# Fitting an antibody to ribosomal protein uL30

An arginine juts from a helix of the target, just ahead of a run of four methionines, offering a positive charge beside an oily patch. The target is large ribosomal subunit protein uL30 from Chloroflexota, possibly a single domain of it, and the binder is an antibody Fv. All structures and outcomes here are computed, so read every effect on binding as a prediction, not a measurement.

Target sequence: MKLLQRLKKTRRLRMMMMARLKIRWDRSQIGYPEDQRRTIRALGLRRLHQTIERDDSPTIRGMLHKVRHLISVEILEGGTK

Starting design: VH: QVQLLESGAVLARPGTSVKISCKASGFTFKNLLIHWVKQRPGQGLEWIGGNILLINVSMYDPKFQGRVTITADTSTSTVFMELSSLRSEDTAVYYCARELSLTFYYWGQGTLVTVSS VL: DIQMTQSPSSLSASVGDRVTITCKASQDINRELSWYQQKPEKAPKSLIYYAVFSVDGVPSRFSGSGSGTDYTLTISSLQPEDFATYYCLQSYDLPLTFGGGTKVEIK

Predicted structure:
């Protein structure tokens, strides 16, 4: 039970070992749909050229993909939590 | 400086075993996920398996399970791959690589294993 | 197992050409795909992660696109140093599987 449960959860364990991401807001959201503007604020970006750090996750990656044309992303080695 | 350093090339006979190593150094994040990747001469890349060092949990491609054992020594940040019952098709370069955010971001230099009859 | 069909297996192109390389997955992999460059007798080098994001230090001429089952690596203006073999890797589910590779040769 214990070992088999652990092996069946291997993908979940891999997903918890995600990097830390450095995200920079490069391009204005002016002229883009409201959902993209909302996504920028949900990421915690408040002003153009701001840089933030977030732990990578499926949720964060979906948000980043939606606004990928407005931002840049760098993988930082030190993803912890 | 971040580095994955693999052990030296090996010449082995069929039917024997080989154990190669991958030592991680310079990483600030201690919970490493290290994979092993096989590349036969002139061929593509093939995933063998990996190890989550902090909890010493291994995962394998079923094609290799039974002949490959992947282990780790967390005190030295070293992952090992042992391949048993060697055959000529096991002649390949074996890379270790660190997964970060589902990507093999850091790679070792490769270890050539040559199996000759 | 998720099969990754990479095409073409090889191509020849001139400096300055636009090159596209595709990988098709046998099922939806939710953009959990990465691209690698490998030069002869060297370890692979990571280029693109999560289908679309460039690794730090990778020239801007390299870009990734796609979703679902269909993914593309584009080199917008081929340079002499881009002579290499390129691989995709799906990391959505175990076993992890590479595409078969694309050898890019300079004319």
């Amino acid at each position: 039970m214990k070992l088999l449960q652990r092996l069946k959860k291997t993908r979940r364990l891999r997903m918890m070992m995600m990097a830390r991401l450095k995200i920079r807001w490069d391009r204005s959201q002016i002229g883009y749909p409201e959902d993209q503007r909302r996504t920028i604020r949900a990421l915690g970006l408040r002003r153009l050229h701001q840089t933030i750090e977030r732990d990578d996750s499926p949720t964060i990656r979906g948000m980043l993909h939606k606004v990928r044309h407005l931002i840049s992303v760098e993988i930082l080695e030190g993803g912890t939590k | 400086q971040v580095q994955l350093l693999e052990s030296g090339a090996v010449l082995a006979r069929p039917g024997t075993s080989v154990k190669i190593s991958c030592k991680a150094s310079g990483f600030t994040f201690k919970n490493l996920l290290i994979h092993w990747v096989k590349q036969r001469p002139g061929q593509g890349l093939e995933w063998i398996g990996g190890n989550i060092l902090l909890i010493n949990v291994s995962m394998y491609d079923p094609k290799f399970q039974g002949r490959v054992t992947i282990t780790a020594d967390t005190s030295t940040s070293t992952v090992f791959m042992e391949l048993s019952s060697l055959r000529s098709e096991d002649t390949a370069v074996y890379y270790c690589a660190r997964e970060l955010s589902l990507t093999f971001y850091y790679w070792g230099q490769g270890t050539l294993v040559t199996v000759s009859s | 197992d998720i099969q990754m069909t990479q095409s073409p297996s090889s191509l020849s192109a001139s400096v300055g050409d636009r090159v596209t390389i595709t990988c098709k997955a046998s099922q939806d992999i939710n953009r959990e795909l990465s691209w690698y460059q490998q030069k002869p007798e060297k370890a692979p080098k990571s280029l693109i992660y999560y289908a679309v994001f460039s690794v730090d230090g990778v020239p801007s001429r390299f870009s990734g696109s796609g979703s679902g089952t269909d993914y593309t690596l584009t080199i917008s203006s081929l340079q002499p140093e881009d002579f290499a073999t390129y691989y995709c890797l799906q990391s959505y589910d175990l076993p992890l599987t590479f595409g078969g590779g694309t050898k890019v040769e300079i004319k």

Heavy- and light-chain residues carry the prefixes H: and L:, and target residues have none, so that arginine is R14. Numbering is sequential along each chain. Each round mutates the best design so far and is compared with it.

## Round 1

What happens with H:N31G/L:F53V, in CDR-H1 and CDR-L2?

Prediction: The pair is expected to hurt and is not kept. Beforehand, H:N31 rests against M17 and the L:F53 ring lies across L64, R68 and V73. The mutant cannot be placed reliably, so its contacts are unknown. Both mutations remove side-chain surface, but neither can be singled out.

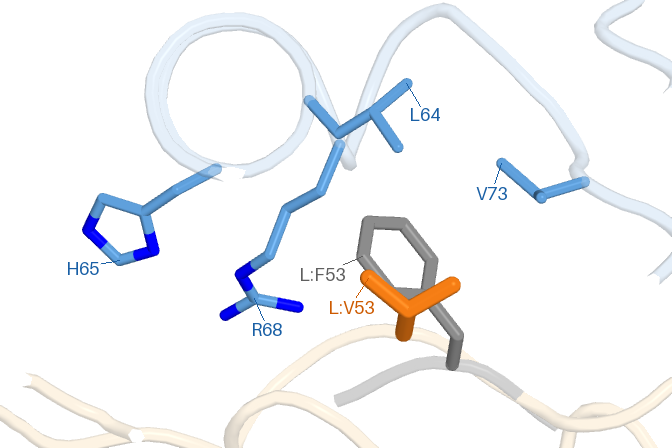
L:F53V near L64, H65, R68 and V73, with the old side chain gray, the new one orange and target residues blue. Dashes in these pictures mark polar contacts in a single prediction; the text counts only contacts that most of the models share.

## Round 2

How does the design respond to H:F29S/L:L96S, in CDR-H1 and CDR-L3?

Prediction: It is predicted to bind more tightly, and both mutations carry forward. H:S29 gives up the phenylalanine's contacts with G78 and G79 but keeps the backbone hydrogen bond to E77. L:L96 only brushes R14, whereas serine hydrogen-bonds to it, although the L:S91 backbone loses its own bond to R14. A hydroxyl plausibly suits the arginine's charged tip, but this round cannot divide the credit.

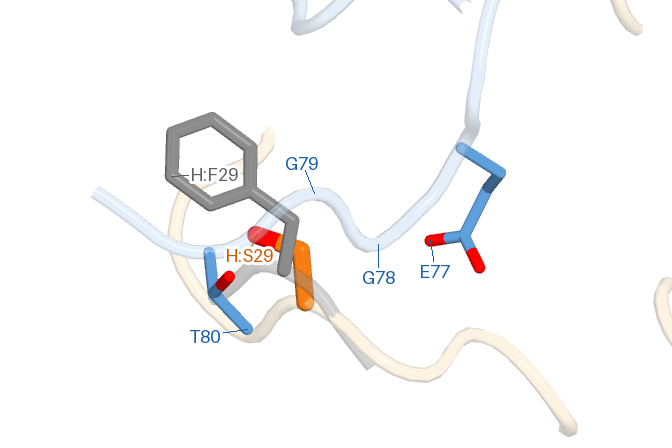
H:F29S beside E77, G78, G79 and T80.

## Round 3

What does H:S101D do in CDR-H3?

Prediction: The modelled interface deteriorates sharply, so serine stays. H:S101 hydrogen-bonds to the A19 backbone and to target D56, and its own backbone bonds to R61. The mutant yields no trustworthy arrangement. This spot probably needs a small, neutral hydrogen-bond donor, and aspartate would instead bring negative charge up to the acidic D56.

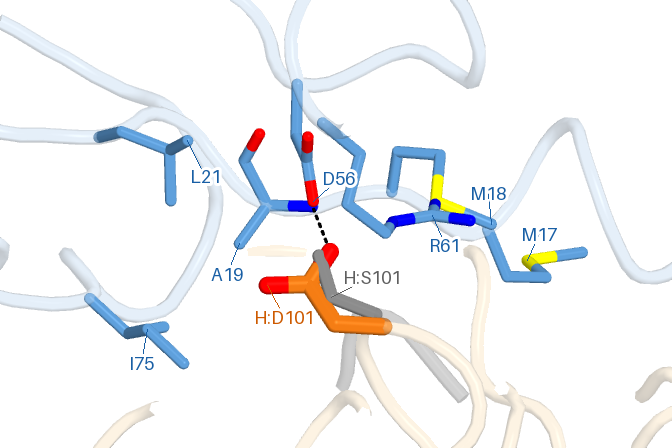
H:S101D among M17, M18, A19, L21, D56, R61 and I75.

## Round 4

What follows from H:S29I in CDR-H1?

Prediction: Isoleucine is predicted to diminish binding and is dropped. The serine's backbone bond to E77 gives way to a glancing contact with G78, and neighboring H:T28 loses both its hydrogen bonds to E77. A larger hydrophobic side chain seems to unsettle the loop's hold on this glutamate.

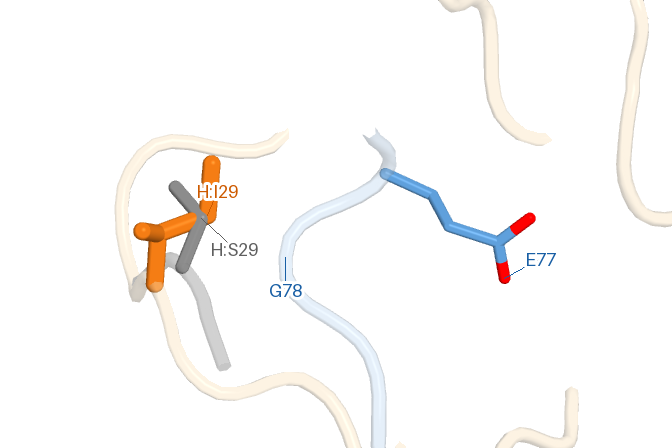
H:S29I near E77 and G78.

## Round 5

How does L:L94P fare in CDR-L3?

Prediction: The modelled interface improves, and proline joins the best design so far. Leucine touches L7 and T10; proline keeps both and adds R11. H:L33 and H:M59 also gain contact with R14, and H:M59 with L13, while H:L102 leaves M15. The compact, rigid ring may let both chains settle more closely against the helix.

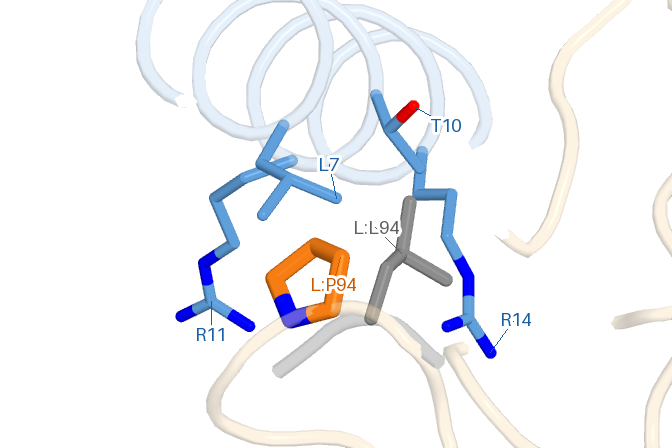
L:L94P alongside L7, T10, R11 and R14.

## Round 6

What is the effect of H:S101W in CDR-H3?

Prediction: This design is predicted to bind much more weakly and is set aside. Tryptophan touches L21, D56, R61, L64, V73 and I75, and still hydrogen-bonds to D56. However, the serine's bonds to A19 and R61 disappear, as does the one from H:S29 to E77. Extra surface apparently cannot replace the fit of a small polar residue.

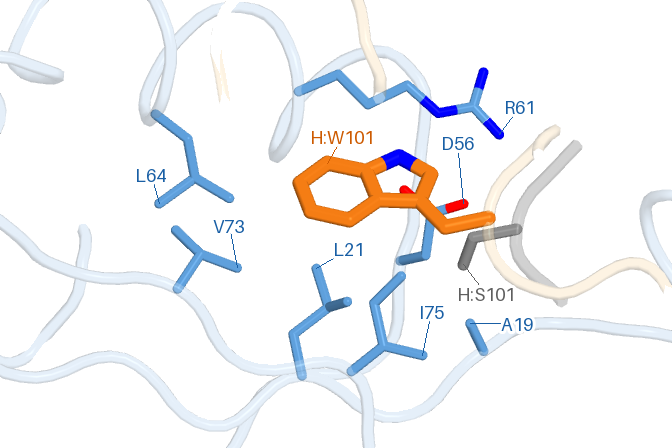
H:S101W among A19, L21, D56, R61, L64, V73 and I75.

## Round 7

What comes of H:T103L, also in CDR-H3?

Prediction: Leucine is predicted to boost binding and is retained. Threonine has no lasting contact with the target, while leucine just reaches I75. A hydrophobic side chain suits that neighbor, but so light a touch does not fully explain the gain.

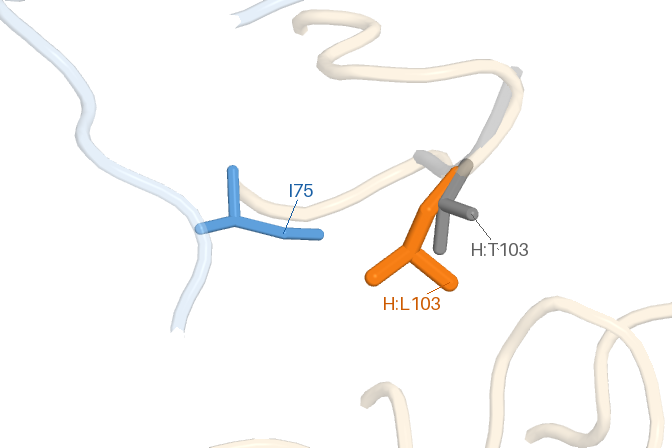
H:T103L near I75.

## Round 8

How does L:D93G play out in CDR-L3?

Prediction: Predicted binding is essentially unchanged, and aspartate stays. Neither residue makes sustained contact with the target, which probably explains why removing the charge matters so little.

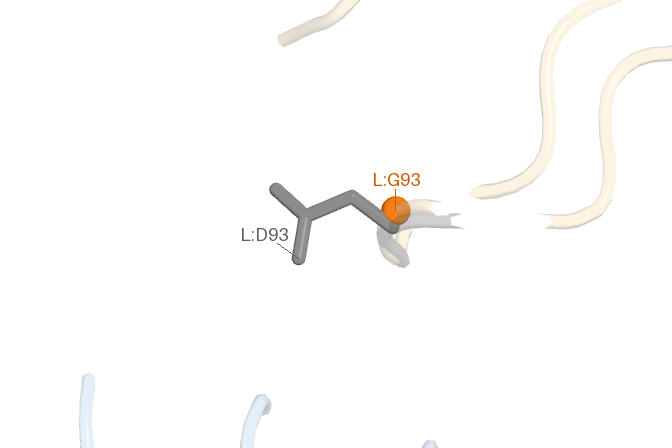
L:D93G, with no target residue close enough to draw.

## Round 9

What happens with the framework mutation L:Y49N?

Prediction: The modelled interface is about as good as before, and the mutation is not adopted. Tyrosine lies against I75, whereas asparagine only skims I75 and R61. H:S101 loses its backbone bond to R61 while H:L102 gains contact with M15. These changes may offset each other, and the aromatic ring appears dispensable.

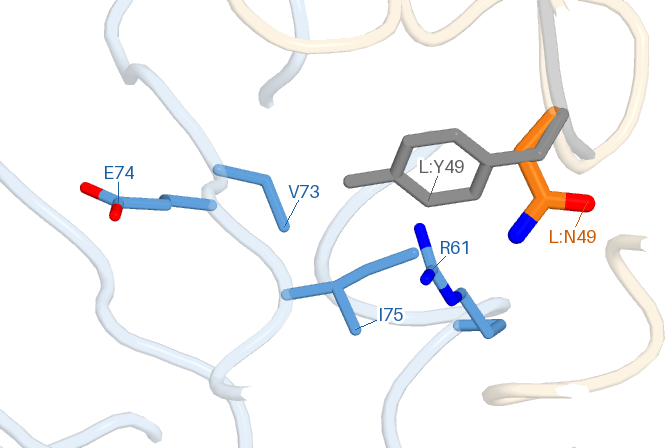
L:Y49N near R61, V73, E74 and I75.

## Round 10

How does the design take H:E99Q/H:Y106I, both in CDR-H3?

Prediction: The pair is expected to hurt badly and is discarded. H:E99 forms a salt bridge with R14, which neutral glutamine merely grazes. Isoleucine touches E77 as tyrosine does, but the binder shifts, and H:T28 and H:S29 lose their hydrogen bonds to E77. The missing charge pair is a plausible cause, though the two mutations are not tested separately.

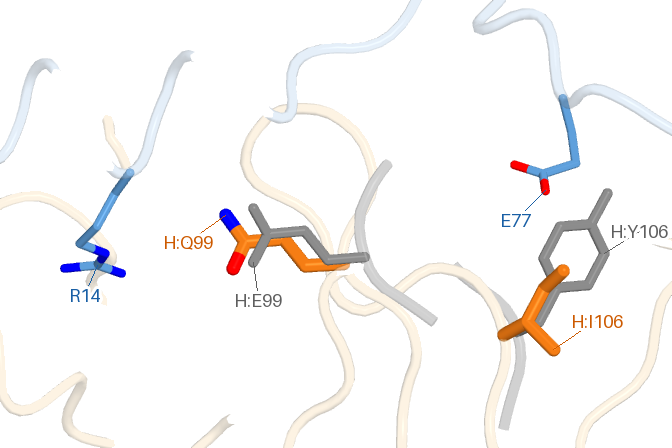
H:E99Q/H:Y106I with R14 and E77.

## Round 11

What does L:S91I do in CDR-L3?

Prediction: The design is predicted to bind more weakly, so serine remains. In the best design so far, L:S91 hydrogen-bonds to R14 and, through its backbone, to R11. Isoleucine makes only a backbone bond to R14, and H:L33 and H:M59 lose contact with that arginine. A bulkier side chain without a hydroxyl likely disturbs the fit around it.

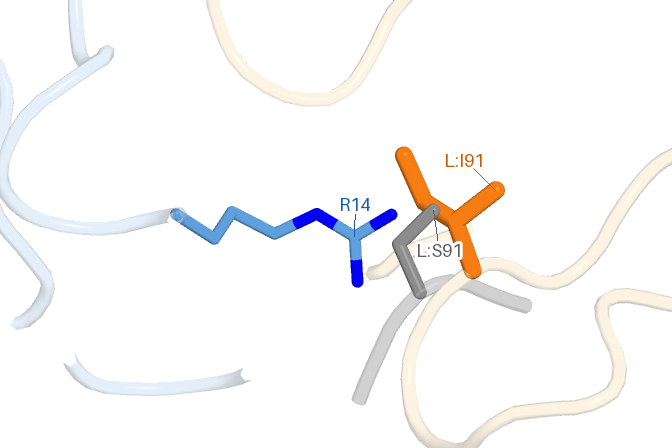
L:S91I beside R14.

## Round 12

What if H:S29F restores the starting residue in CDR-H1?

Prediction: The modelled interface deteriorates, and the reversal is not kept. Serine's backbone bond to E77 vanishes, phenylalanine finds no stable contact, and H:T28 loses its hold on E77 and G78. Together with round 4, this suggests that serine suits the loop better than a large hydrophobic residue and contributes to the gain in round 2.

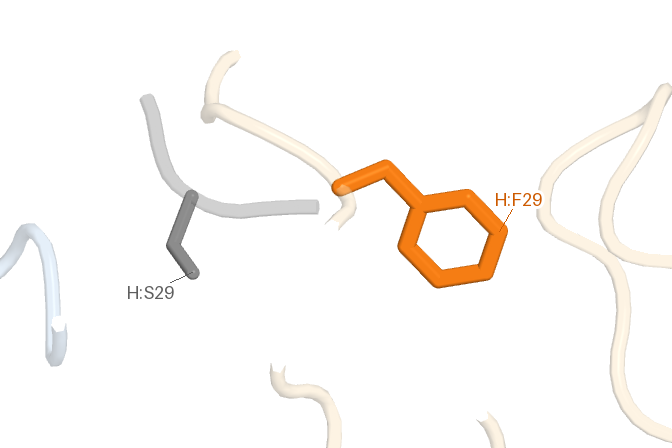
H:S29F, with the old binder laid onto the new pose and no target residue close enough to draw.

## Round 13

How does L:S91L fare in CDR-L3?

Prediction: Leucine is predicted to diminish binding greatly and is dropped. Like isoleucine, it replaces the serine's bonds to R11 and R14 with only a backbone bond to R14. H:L33 again parts from R14, and H:M59 from L13. Both variants point to a need for a small polar residue, though the contacts do not show why leucine costs more.

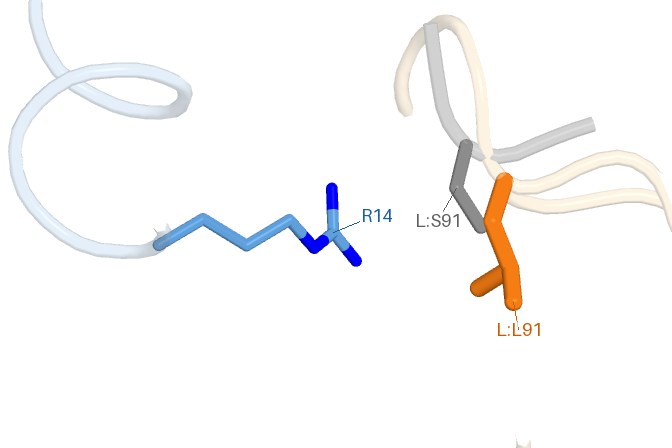
L:S91L beside R14.

## Round 14

What is the effect of H:L32Y in CDR-H1?

Prediction: Much weaker binding is predicted, and leucine stays. Both side chains make only marginal contact with M17, so the loss seems indirect. H:T28 and H:S29 each lose a hydrogen bond to E77, and H:M59 leaves L13. The larger ring may push the loop out of position.

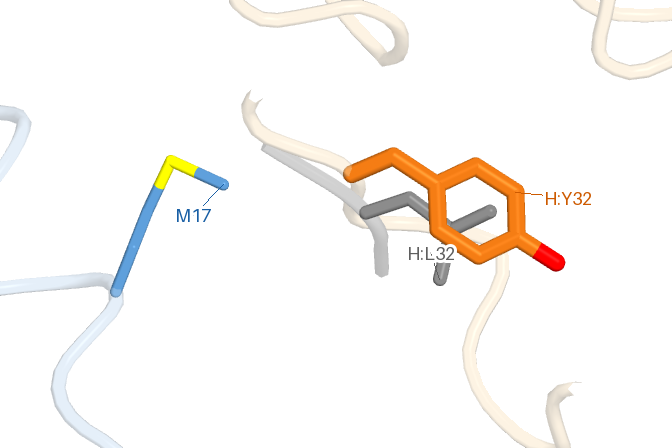
H:L32Y near M17.

## Round 15

What comes of H:I55F/L:Y49N, in CDR-H2 and the light framework?

Prediction: The pair is expected to make little difference and is not carried forward. Neither isoleucine nor phenylalanine at H:55 engages the target consistently. L:N49 again trades the tyrosine's contact with I75 for faint ones with I75 and R61. Since L:Y49N alone is also neutral, H:I55F seems to add little.

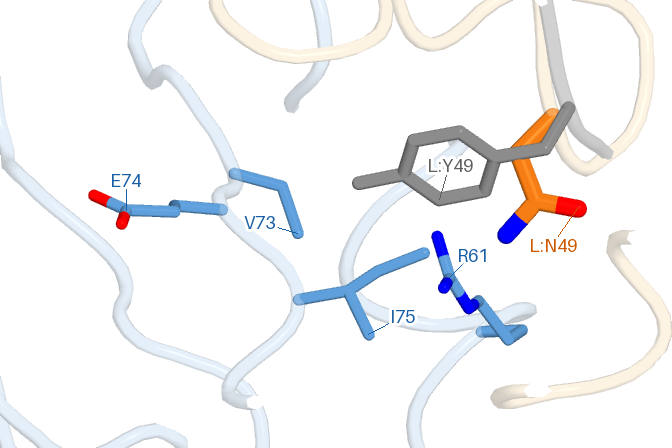
L:Y49N near R61, V73, E74 and I75.

## Round 16

How does the design respond to L:V52A in CDR-L2?

Prediction: The modelled interface holds roughly level, and valine is retained. Valine leans on H65 and R68, while alanine hardly reaches R68. Those contacts with polar side chains apparently contribute little.

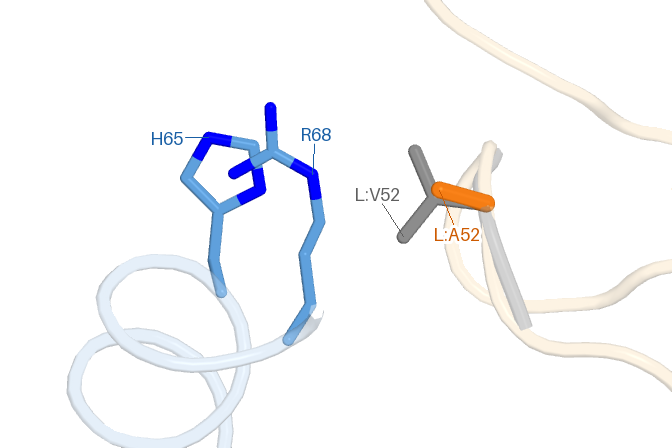
L:V52A near H65 and R68.

## Round 17

What follows from H:I52Y in CDR-H2?

Prediction: Tyrosine is expected to hurt and is not kept. It touches L13 and M17 just as isoleucine does, but H:M59 loses contact with L13 and R14, and H:L33 with R14. The larger ring may hold its neighbors away from the helix.

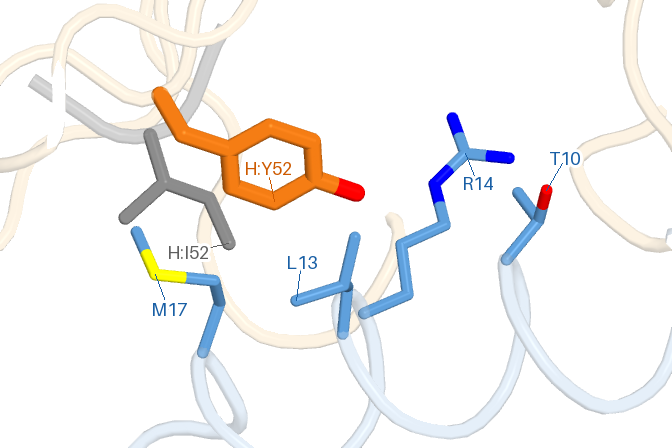
H:I52Y alongside T10, L13, R14 and M17.

## Which design comes out ahead?

The best overall is the design from round 7, carrying H:F29S/H:T103L/L:L94P/L:L96S. It is predicted to bind far more tightly than the start, and its interface is modelled with confidence.

Final design: VH: QVQLLESGAVLARPGTSVKISCKASGFTSKNLLIHWVKQRPGQGLEWIGGNILLINVSMYDPKFQGRVTITADTSTSTVFMELSSLRSEDTAVYYCARELSLLFYYWGQGTLVTVSS VL: DIQMTQSPSSLSASVGDRVTITCKASQDINRELSWYQQKPEKAPKSLIYYAVFSVDGVPSRFSGSGSGTDYTLTISSLQPEDFATYYCLQSYDPPSTFGGGTKVEIK

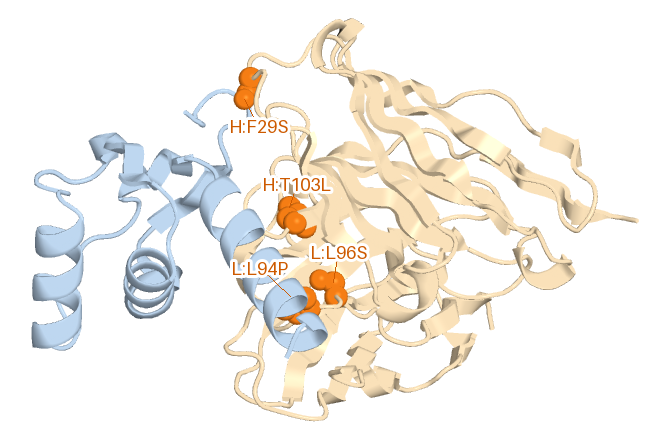
The final complex, with the target pale blue, the binder pale orange and side chains that differ from the start as orange spheres.

## What does this target want from a binder?

The predictions favor surrounding R14 with an acid, H:E99, and small hydroxyl residues, L:S91 and L:S96. Along the same helix, they favor nonpolar side chains of modest size: L:P94 against L7, T10 and R11, and H:L33, H:I52 and H:M59 around L13, R14 and M17.

At E77, the favored arrangement combines a salt bridge from H:R98 with hydrogen bonds from H:T28 and the backbone of H:S29. Between A19, D56 and R61, it is the small, neutral H:S101. Leucine is preferred to threonine at H:103, near I75. L:F53 covers L64, R68 and V73, though its value is never isolated, while L:49, L:52, L:93 and H:55 tolerate the substitutions tried.

The predictions weigh against large hydrophobic residues at H:29 and L:91, tyrosine at H:32 or H:52, and either an acid or a bulky ring at H:101. Extra contact surface appears to be a poor trade when it disturbs the polar contacts around R14, D56 and E77.